Researcher: How does the starting design, a 72-residue minibinder, sit on its target, an N-acetyltransferase domain-containing protein?

Target: MSKIVLRAAVPDDARECLRIRGLTRENAFSEEDLAALGVTAESWAAGIEDGSCPGYVALVDEQMAGYCFGDSESGEIMVLALLPDYESLGLGRRLLTQMMQDLQGRGFTRLFLACNSDPQVRSYGFYRHLGWTESGQRDEFGDDILEYHFAD

Starting design: VRSSRRRRLSEMSKEERNIRFAKAFLSLTEKQQKIIKEYYEDLKSQGFSPEEIFEEVLEKLLEIKERRRQRR

Predicted starting complex, target first:
């Protein structure tokens, strides 16, 4: 019987988050490439420590299966990532929901994110099925900007 | 408004710039990461130093984040 725990990310989680990022499917940068650009366990941990980059982690039998991070300054959902072996457990929805509730508690009435505009990509339908809506904007790279408005 | 934008990248500490880079990069979609990688490699092939590449890419990333934040 697997035990699933969702909890707030702490600075010490950053190393494992960086490792998991290197294992997701269409990874453009290796961990070494990321480090050369300054994306390191240290810089990620510092964003968690200063509160500007809150996040949540999902643990399955005490092993990290994925995470979601948001930007406490803007209300952006920055990243949602799961290891491939854990994609069928509903953890993506649970992580996203927890991050959205956290940002709502910080006072945001609108959240936003960039989403691949290709209907064949899994994330295209994922956010839309969870109530995220078109803003009517695409960024200069052709990704859709989706938004979520809390009822109030 | 314009006075609030006088803070330039050169006026930030190294640690502050690294945090902003990580935040901005981590919020890129996979498609955008590939485009940023191509930009990085192009600058490198032109002989720019690692420090010059970092600053140029950070500036671009911050522009992307700001445009995403704007609503219309």
């Amino acid at each position: 019987m697997s035990k699933i725990v969702l909890r707030a990310a702490v600075p010490d989680d950053a190393r494992e988050c960086l490792r998991i990022r290197g294992l997701t499917r269409e990874n453009a940068f290796s961990e070494e490439d990321l480090a050369a650009l300054g994306v390191t366990a240290e810089s990620w941990a510092a964003g968690i420590e200063d509160g500007s980059c809150p996040g949540y982690v999902a643990l399955v039998d005490e092993q990290m299966a994925g995470y979601c991070f948001g930007d406490s300054e803007s209300g952006e959902i920055m990243v949602l990532a799961l290891l491939p072996d854990y994609e069928s457990l509903g953890l993506g929805r649970r992580l996203l929901t927890q991050m959205m509730q956290d940002l709502q508690g910080r006072g945001f009435t609108r959240l936003f994110l960039a989403c691949n505009s290709d209907p064949q990509v899994r994330s295209y339908g994922f956010y839309r099925h969870l109530g995220w809506t078109e803003s009517g904007q695409r960024d200069e790279f052709g990704d859709d900007i989706l938004e979520y408005h809390f009822a109030d | 408004v314009r006075s609030s934008r006088r803070r330039r990248l050169s006026e930030m500490s190294k640690e502050e710039r690294n945090i902003r880079f990580a935040k901005a990069f981590l919020s890129l979609t996979e498609k955008q990461q590939k485009i940023i990688k191509e930009y990085y490699e192009d600058l490198k092939s032109q002989g720019f130093s690692p420090e010059e590449i970092f600053e140029e890419v950070l500036e671009k990333l911050l522009e992307i984040k700001e445009r995403r934040r704007q609503r219309r």

Modeller: Its first helix lies against the target's Leu37, Val39 and Trp44, its second reaches target Phe29 and Phe141, and its third pairs basic side chains with target Asp71, Glu76 and Glu140. All structures and outcomes here are computed, not measured. The best design so far is the reference.

Researcher: Binder Phe21 touches target Leu37 and Val39, while binder Arg71 pairs with target Glu147 beside target Arg110. Which way would tryptophan in place of Phe21, with tyrosine in place of Arg71, move binding?

Modeller: Downward, by prediction. The tryptophan loses target Val39, and the tyrosine trades its salt bridge for packing on target Gln137, Asp139 and Ile145. Either could be responsible.

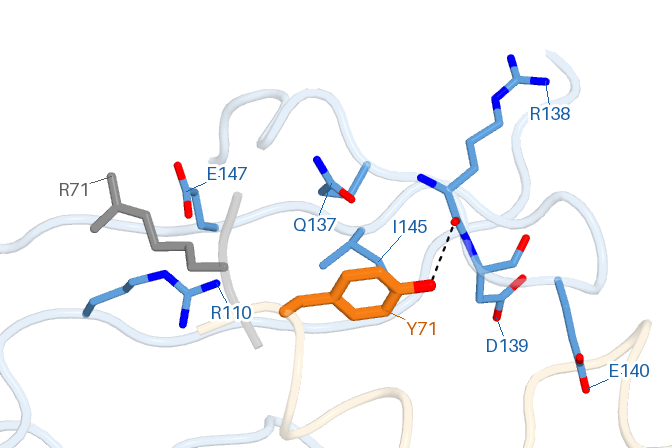
Tyrosine (orange, new) in place of Arg71 (gray, old), with target residues in blue, including Arg110, Gln137 and Glu147. Each close-up shows one of several predicted models, with close polar atoms joined by dashes; the text goes by what most predictions agree on, which may be fewer bonds.

Researcher: Binder Lys23 forms salt bridges with target Asp71 and Glu73. What's the effect of glutamate in place of Lys23?

Modeller: Negative, in the prediction. Both bridges vanish and the new carboxylate sits near target Asp50. This acidic patch probably favors a positive charge.

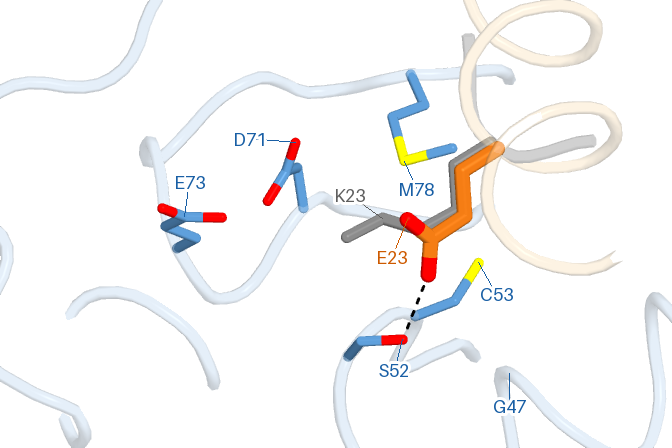
Glutamate in place of Lys23, with target Ser52, Asp71 and Glu73.

Researcher: Binder Leu26 rests on target Trp44. Does methionine in place of Leu26 improve recognition?

Modeller: No, predicted recognition worsens. Methionine keeps target Trp44 and adds target Met78, while binder Ala22 leaves target Ser43. These contacts don't clearly explain the decline.

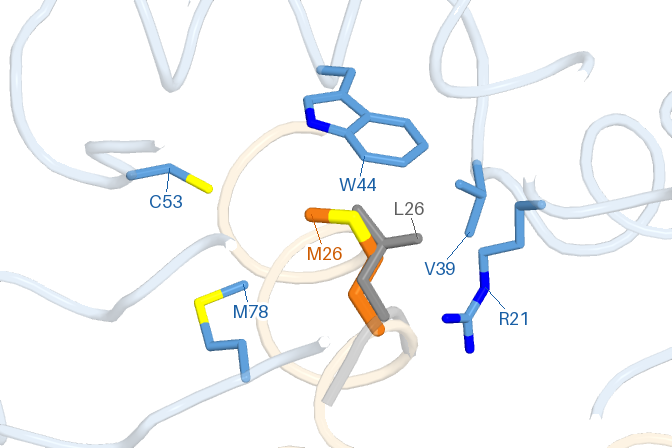
Methionine in place of Leu26, with target Trp44 and Met78.

Researcher: Binder Lys31 bonds to target Asp143 and the backbone of target Phe141. Estimate the effect of phenylalanine in place of Lys31, with glutamate in place of the Arg71 beside target Arg110.

Modeller: It likely impairs binding. The phenylalanine finds no lasting partner. The glutamate pairs with target Arg110 but lies near target Glu147, so it may just exchange one repulsion for another.

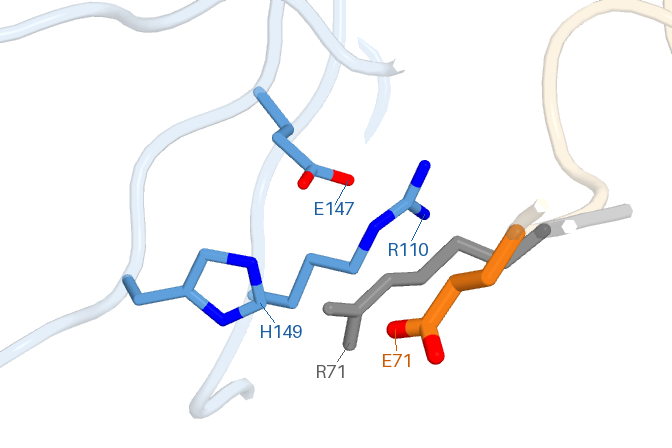
Glutamate in place of Arg71, with target Arg110 and Glu147.

Researcher: Binder Ile19 touches target Ala46. With tyrosine in place of both Ile19 and Arg71, the partner of target Glu147, would binding remain the same?

Modeller: No, it is predicted to decrease. Binder Tyr71 settles around target Gln137. Binder Tyr19 hydrogen-bonds to target Ser52, while binder Lys23 loses that residue and target Glu73, so the ring may be displacing a useful neighbor.

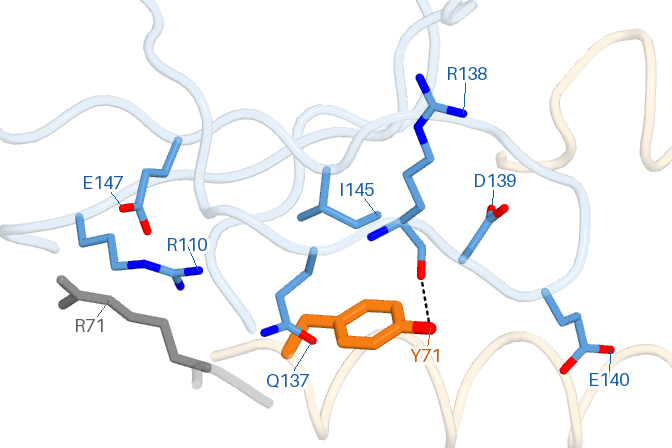
Tyrosine in place of Arg71, with target Arg110, Gln137 and Ile145.

Researcher: Binder Arg67 pairs with target Glu140. In what direction, if any, would phenylalanine in place of Arg67 move binding?

Modeller: Predicted binding stays about where it is. The ring lies against target Arg138 and Asp139, perhaps making up for the salt bridge.

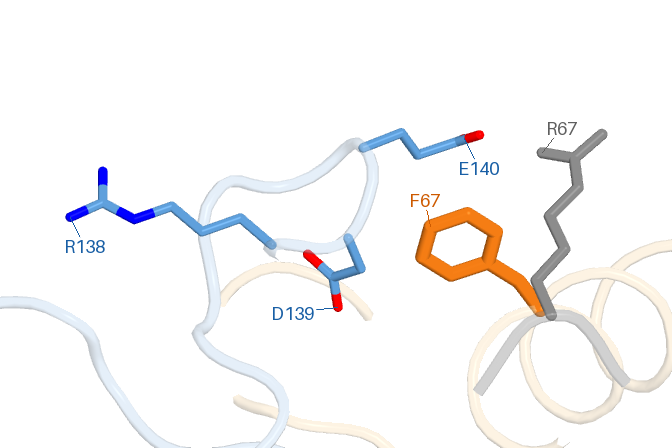
Phenylalanine in place of Arg67, with target Arg138, Asp139 and Glu140.

Researcher: Binder Gln32 hydrogen-bonds to target Asp139 and Asp143 and touches target Phe141. What's the effect of tyrosine in place of Gln32?

Modeller: Negative, as modelled. The tyrosine bonds to the backbone of target Phe141 and Gly142 instead, and binder Lys31 loses its salt bridge. The ring may be too bulky for this loop.

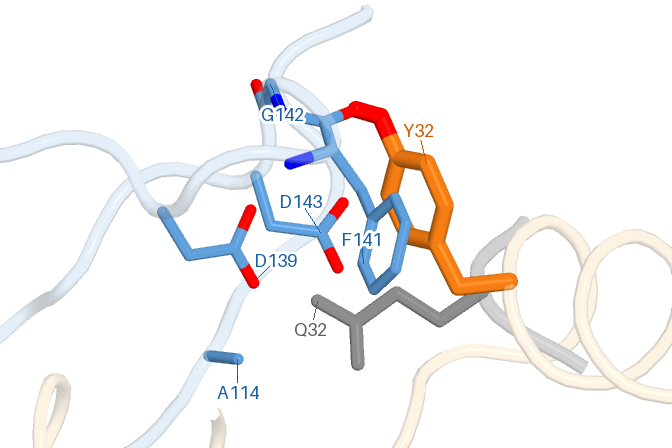
Tyrosine in place of Gln32, with target Asp139, Phe141 and Asp143.

Researcher: Binder Lys31 pairs with target Asp143, and binder Arg68 with target Glu76. Does leucine in place of Lys31, with lysine in place of Arg68, improve recognition?

Modeller: No, predicted recognition worsens sharply. The mutant can't be placed reliably on the target, so there are no trustworthy contacts to explain why.

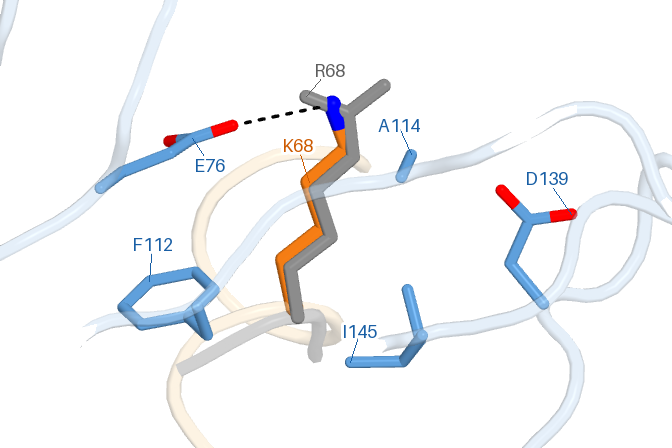
Lysine in place of Arg68, with target Glu76, Phe112 and Ile145.

Researcher: Binder Lys37 contacts target Ala28, Phe29 and Asp33. What is your estimate for leucine in place of Lys37, with threonine in place of the Arg71 near target Arg110?

Modeller: It likely maintains binding. The leucine nestles against target Phe29 and Leu37, and the threonine hydrogen-bonds to target Arg110, plausibly offsetting the lost salt bridges.

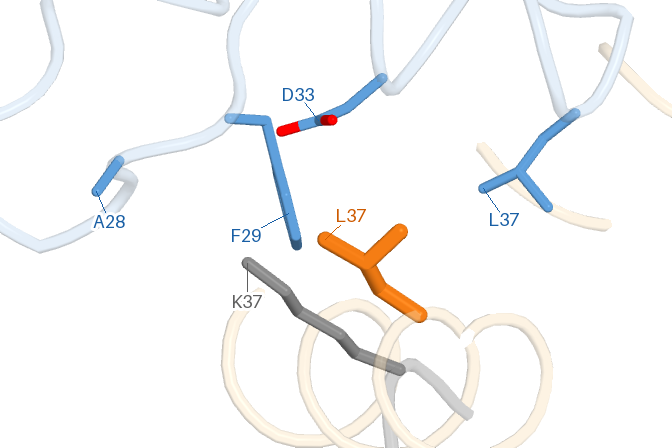
Leucine in place of Lys37, with target Phe29, Asp33 and Leu37.

Researcher: Binder Lys31 holds target Phe141 and Asp143, while binder Lys60 only grazes target Glu140. With asparagine in place of Lys31 and glycine in place of Lys60, would binding remain the same?

Modeller: Yes, roughly, by prediction. The glycine makes no lasting contact, but the asparagine keeps the bond to target Phe141's backbone. A polar group may suffice there without a charge.

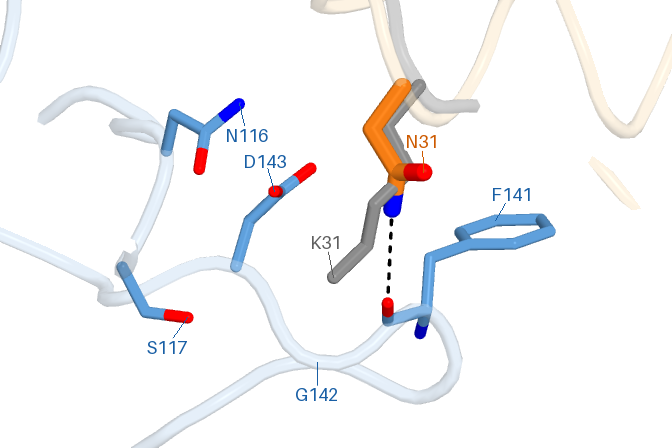
Asparagine in place of Lys31, with target Phe141 and Asp143.

Researcher: Binder Phe25 sits among target Phe29, Leu34 and Val39. Which way would binding move with isoleucine in place of Phe25 and asparagine in place of Lys31, the partner of target Asp143?

Modeller: Hardly at all, as computed. The isoleucine keeps only target Val39, and the asparagine hydrogen-bonds to target Asp143. New packing by binder Lys23 and Leu26 may compensate.

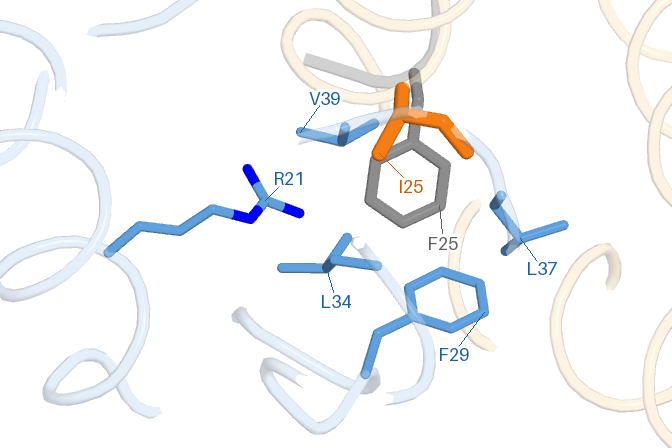
Isoleucine in place of Phe25, with target Phe29, Leu34 and Val39.

Researcher: Binder Gln33 hydrogen-bonds to target Arg21 and touches target Phe29. What's the effect of glutamate in place of Gln33?

Modeller: Positive, in the prediction, and this mutant becomes the reference. Glutamate forms salt bridges with target Arg21 and Arg25 and accepts backbone hydrogen bonds from target Ala28 and Phe29. A carboxylate seems well matched to these arginines and backbone amides.

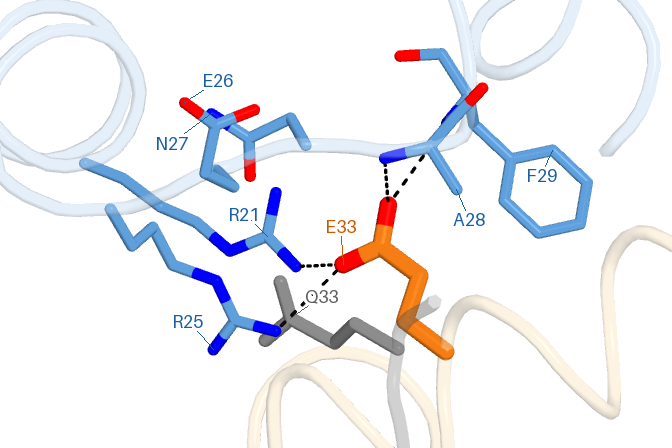
Glutamate in place of Gln33, with target Arg21, Arg25, Ala28 and Phe29.

Researcher: Binder Gln32 now contacts target Asp139 and Phe141, and binder Arg71 remains beside target Arg110. Does methionine in place of Gln32, with alanine in place of Arg71, improve recognition?

Modeller: Yes, predicted recognition improves, and both replacements join the reference. Methionine lies against target Phe141 and Asp143. Alanine touches target Gln137 and Ile145, its backbone bonding to target Arg110. Flexible packing and relieved repulsion may each help, but their shares can't be separated.

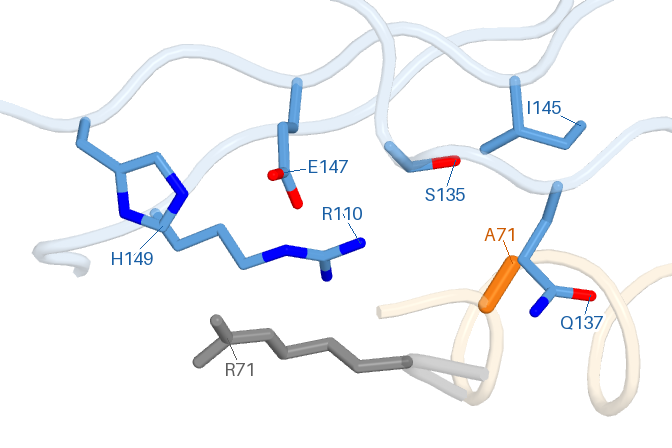
Alanine in place of Arg71, with target Arg110, Gln137 and Ile145.

Researcher: Binder Lys23 pairs with target Asp71 and Glu73, and binder Lys34 with target Glu26. What is your estimate for tyrosine in place of both lysines?

Modeller: It likely impairs binding severely. The binder adopts a different pose, with its Tyr23 at target Glu140 and Phe141 and its Tyr34 on target Leu37. The lost salt bridges probably help set the reference's orientation.

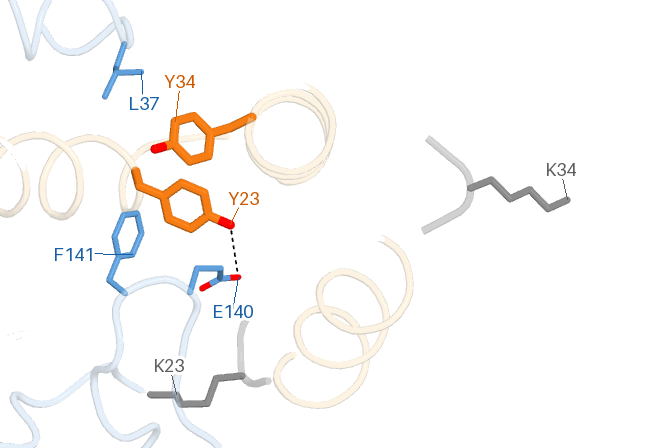
Tyrosine in place of Lys23 and Lys34, the old binder laid onto the new pose, with target Leu37, Glu140 and Phe141.

Researcher: Binder Ile19 touches target Ala46, and binder Phe25 touches target Arg21, Phe29, Leu34 and Val39. With valine in place of Ile19 and isoleucine in place of Phe25, would binding remain the same?

Modeller: Yes, approximately, as modelled. Valine keeps target Ala46, and isoleucine keeps target Phe29 and Val39. Smaller nonpolar side chains appear adequate here.

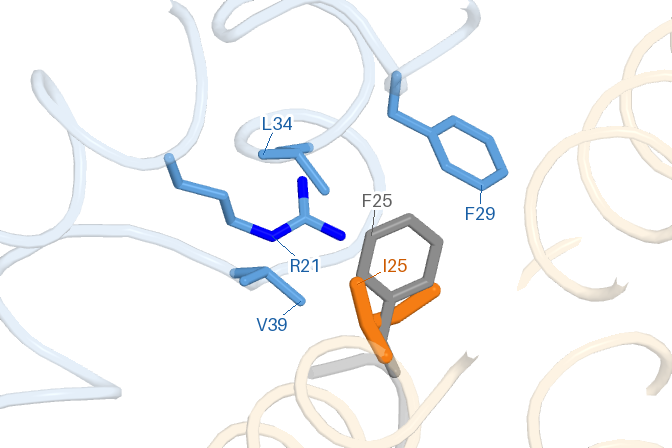
Isoleucine in place of Phe25, with target Phe29, Leu34 and Val39.

Researcher: Binder Ala22 skims target Val39 and Ser43, and binder Ala71 touches target Gln137 and Ile145. Which way would arginine in place of Ala22, with leucine in place of Ala71, move binding?

Modeller: Downward, by prediction. Leucine keeps alanine's partners. Arginine bonds to target Ser43's backbone, but binder Ile19 and Lys23 lose contacts, which suggests crowding along the first helix without proving it.

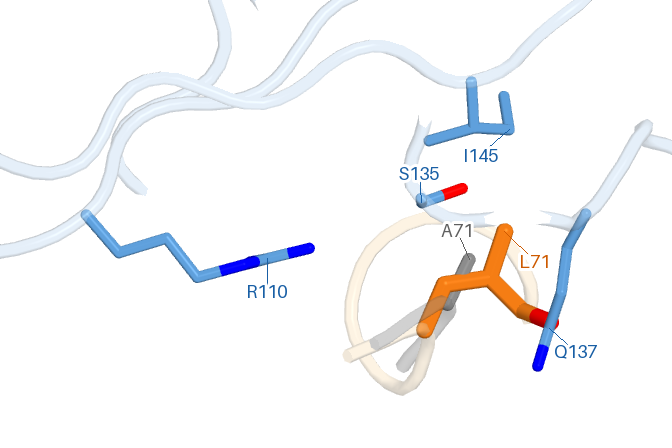
Leucine in place of Ala71, with target Arg110, Gln137 and Ile145.

Researcher: Binder Ile35 touches target Phe141, while binder Arg68 contacts target Glu76, Phe112, Ala114 and Ile145. What's the effect of phenylalanine in place of Ile35, with asparagine in place of Arg68?

Modeller: About neutral, as computed. Phenylalanine stays on target Phe141, and asparagine keeps only target Ile145. Either the arginine is dispensable or the ring offsets its loss.

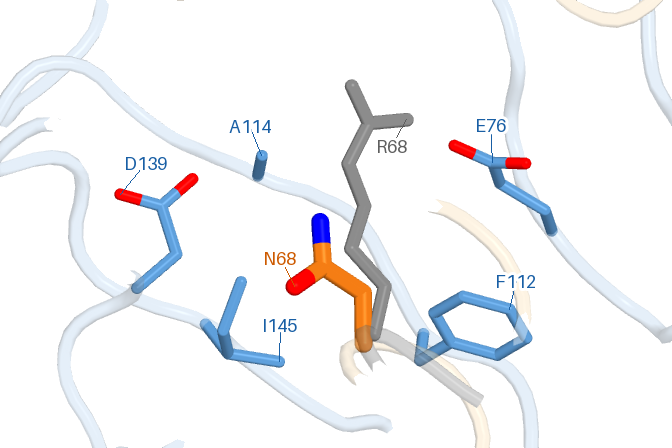
Asparagine in place of Arg68, with target Glu76, Phe112 and Ile145.

Researcher: Binder Leu28 bonds through its backbone to target Arg25. Does phenylalanine in place of Leu28, with tyrosine in place of the Ile35 on target Phe141, improve recognition?

Modeller: Yes, predicted recognition improves, making this mutant the reference. The phenylalanine keeps the backbone bond and adds target Phe29, while the tyrosine lies on target Phe141. Aromatic packing may help at either site.

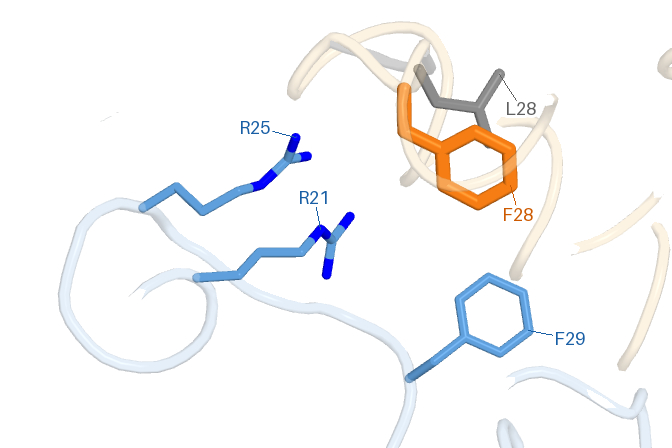
Phenylalanine in place of Leu28, with target Arg21, Arg25 and Phe29.

Researcher: Binder Asp42 has no lasting target contact. What is your estimate for serine in place of Asp42?

Modeller: It likely maintains binding. Serine doesn't engage the target either, so the reference stands.

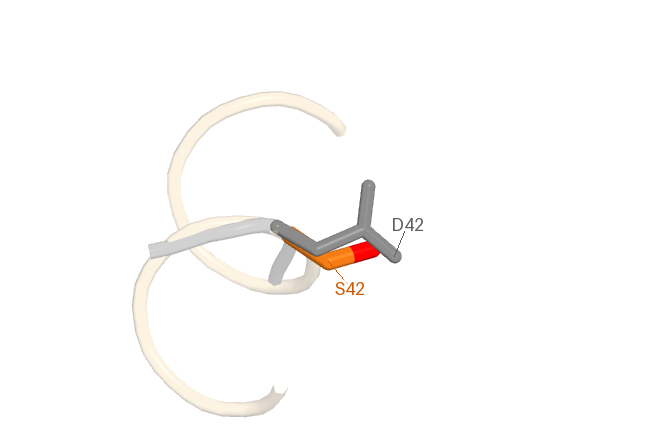
Serine in place of Asp42, with no target residue close enough to draw.

Researcher: Which design is best overall?

Modeller: The one carrying Phe28, Met32, Glu33, Tyr35 and Ala71. It has a confidently modelled interface and is predicted to bind far better than the start.

Final design: VRSSRRRRLSEMSKEERNIRFAKAFLSFTEKMEKYIKEYYEDLKSQGFSPEEIFEEVLEKLLEIKERRRQAR

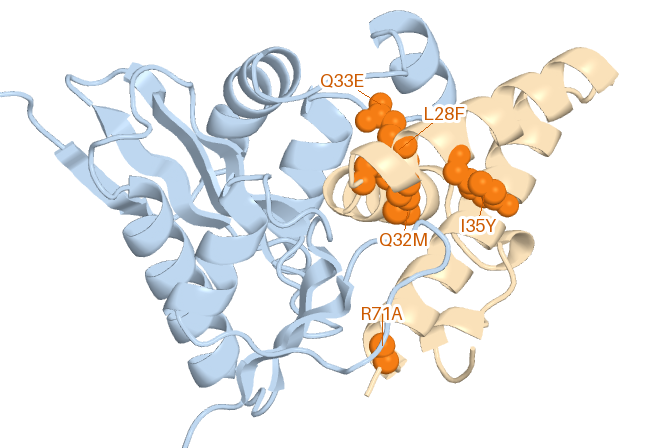
The final complex, target pale blue and binder pale orange, with side chains that differ from the start as orange spheres.

Researcher: What does this target want from a binder?

Modeller: The predictions favor complementary charges: glutamate at binder position 33 for target Arg21 and Arg25, the only gain traced to a single replacement, and lysine at binder position 23 for target Asp71 and Glu73. Between these, they favor keeping binder Phe21 and Leu26 on the target's nonpolar surface, with phenylalanine or isoleucine at binder position 25.

From paired replacements, they also favor binder Phe28 against target Phe29, binder Met32 and Tyr35 against target Phe141, and a small, uncharged residue at binder position 71 beside target Arg110. Binder position 31 seems to need a polar side chain, whereas binder positions 42 and 67 tolerate the changes tried.

They argue against an acid at binder position 23, methionine at 26 and tyrosine at 32 and, less certainly, against bulky residues at 19 and 22 or nonpolar ones at 31.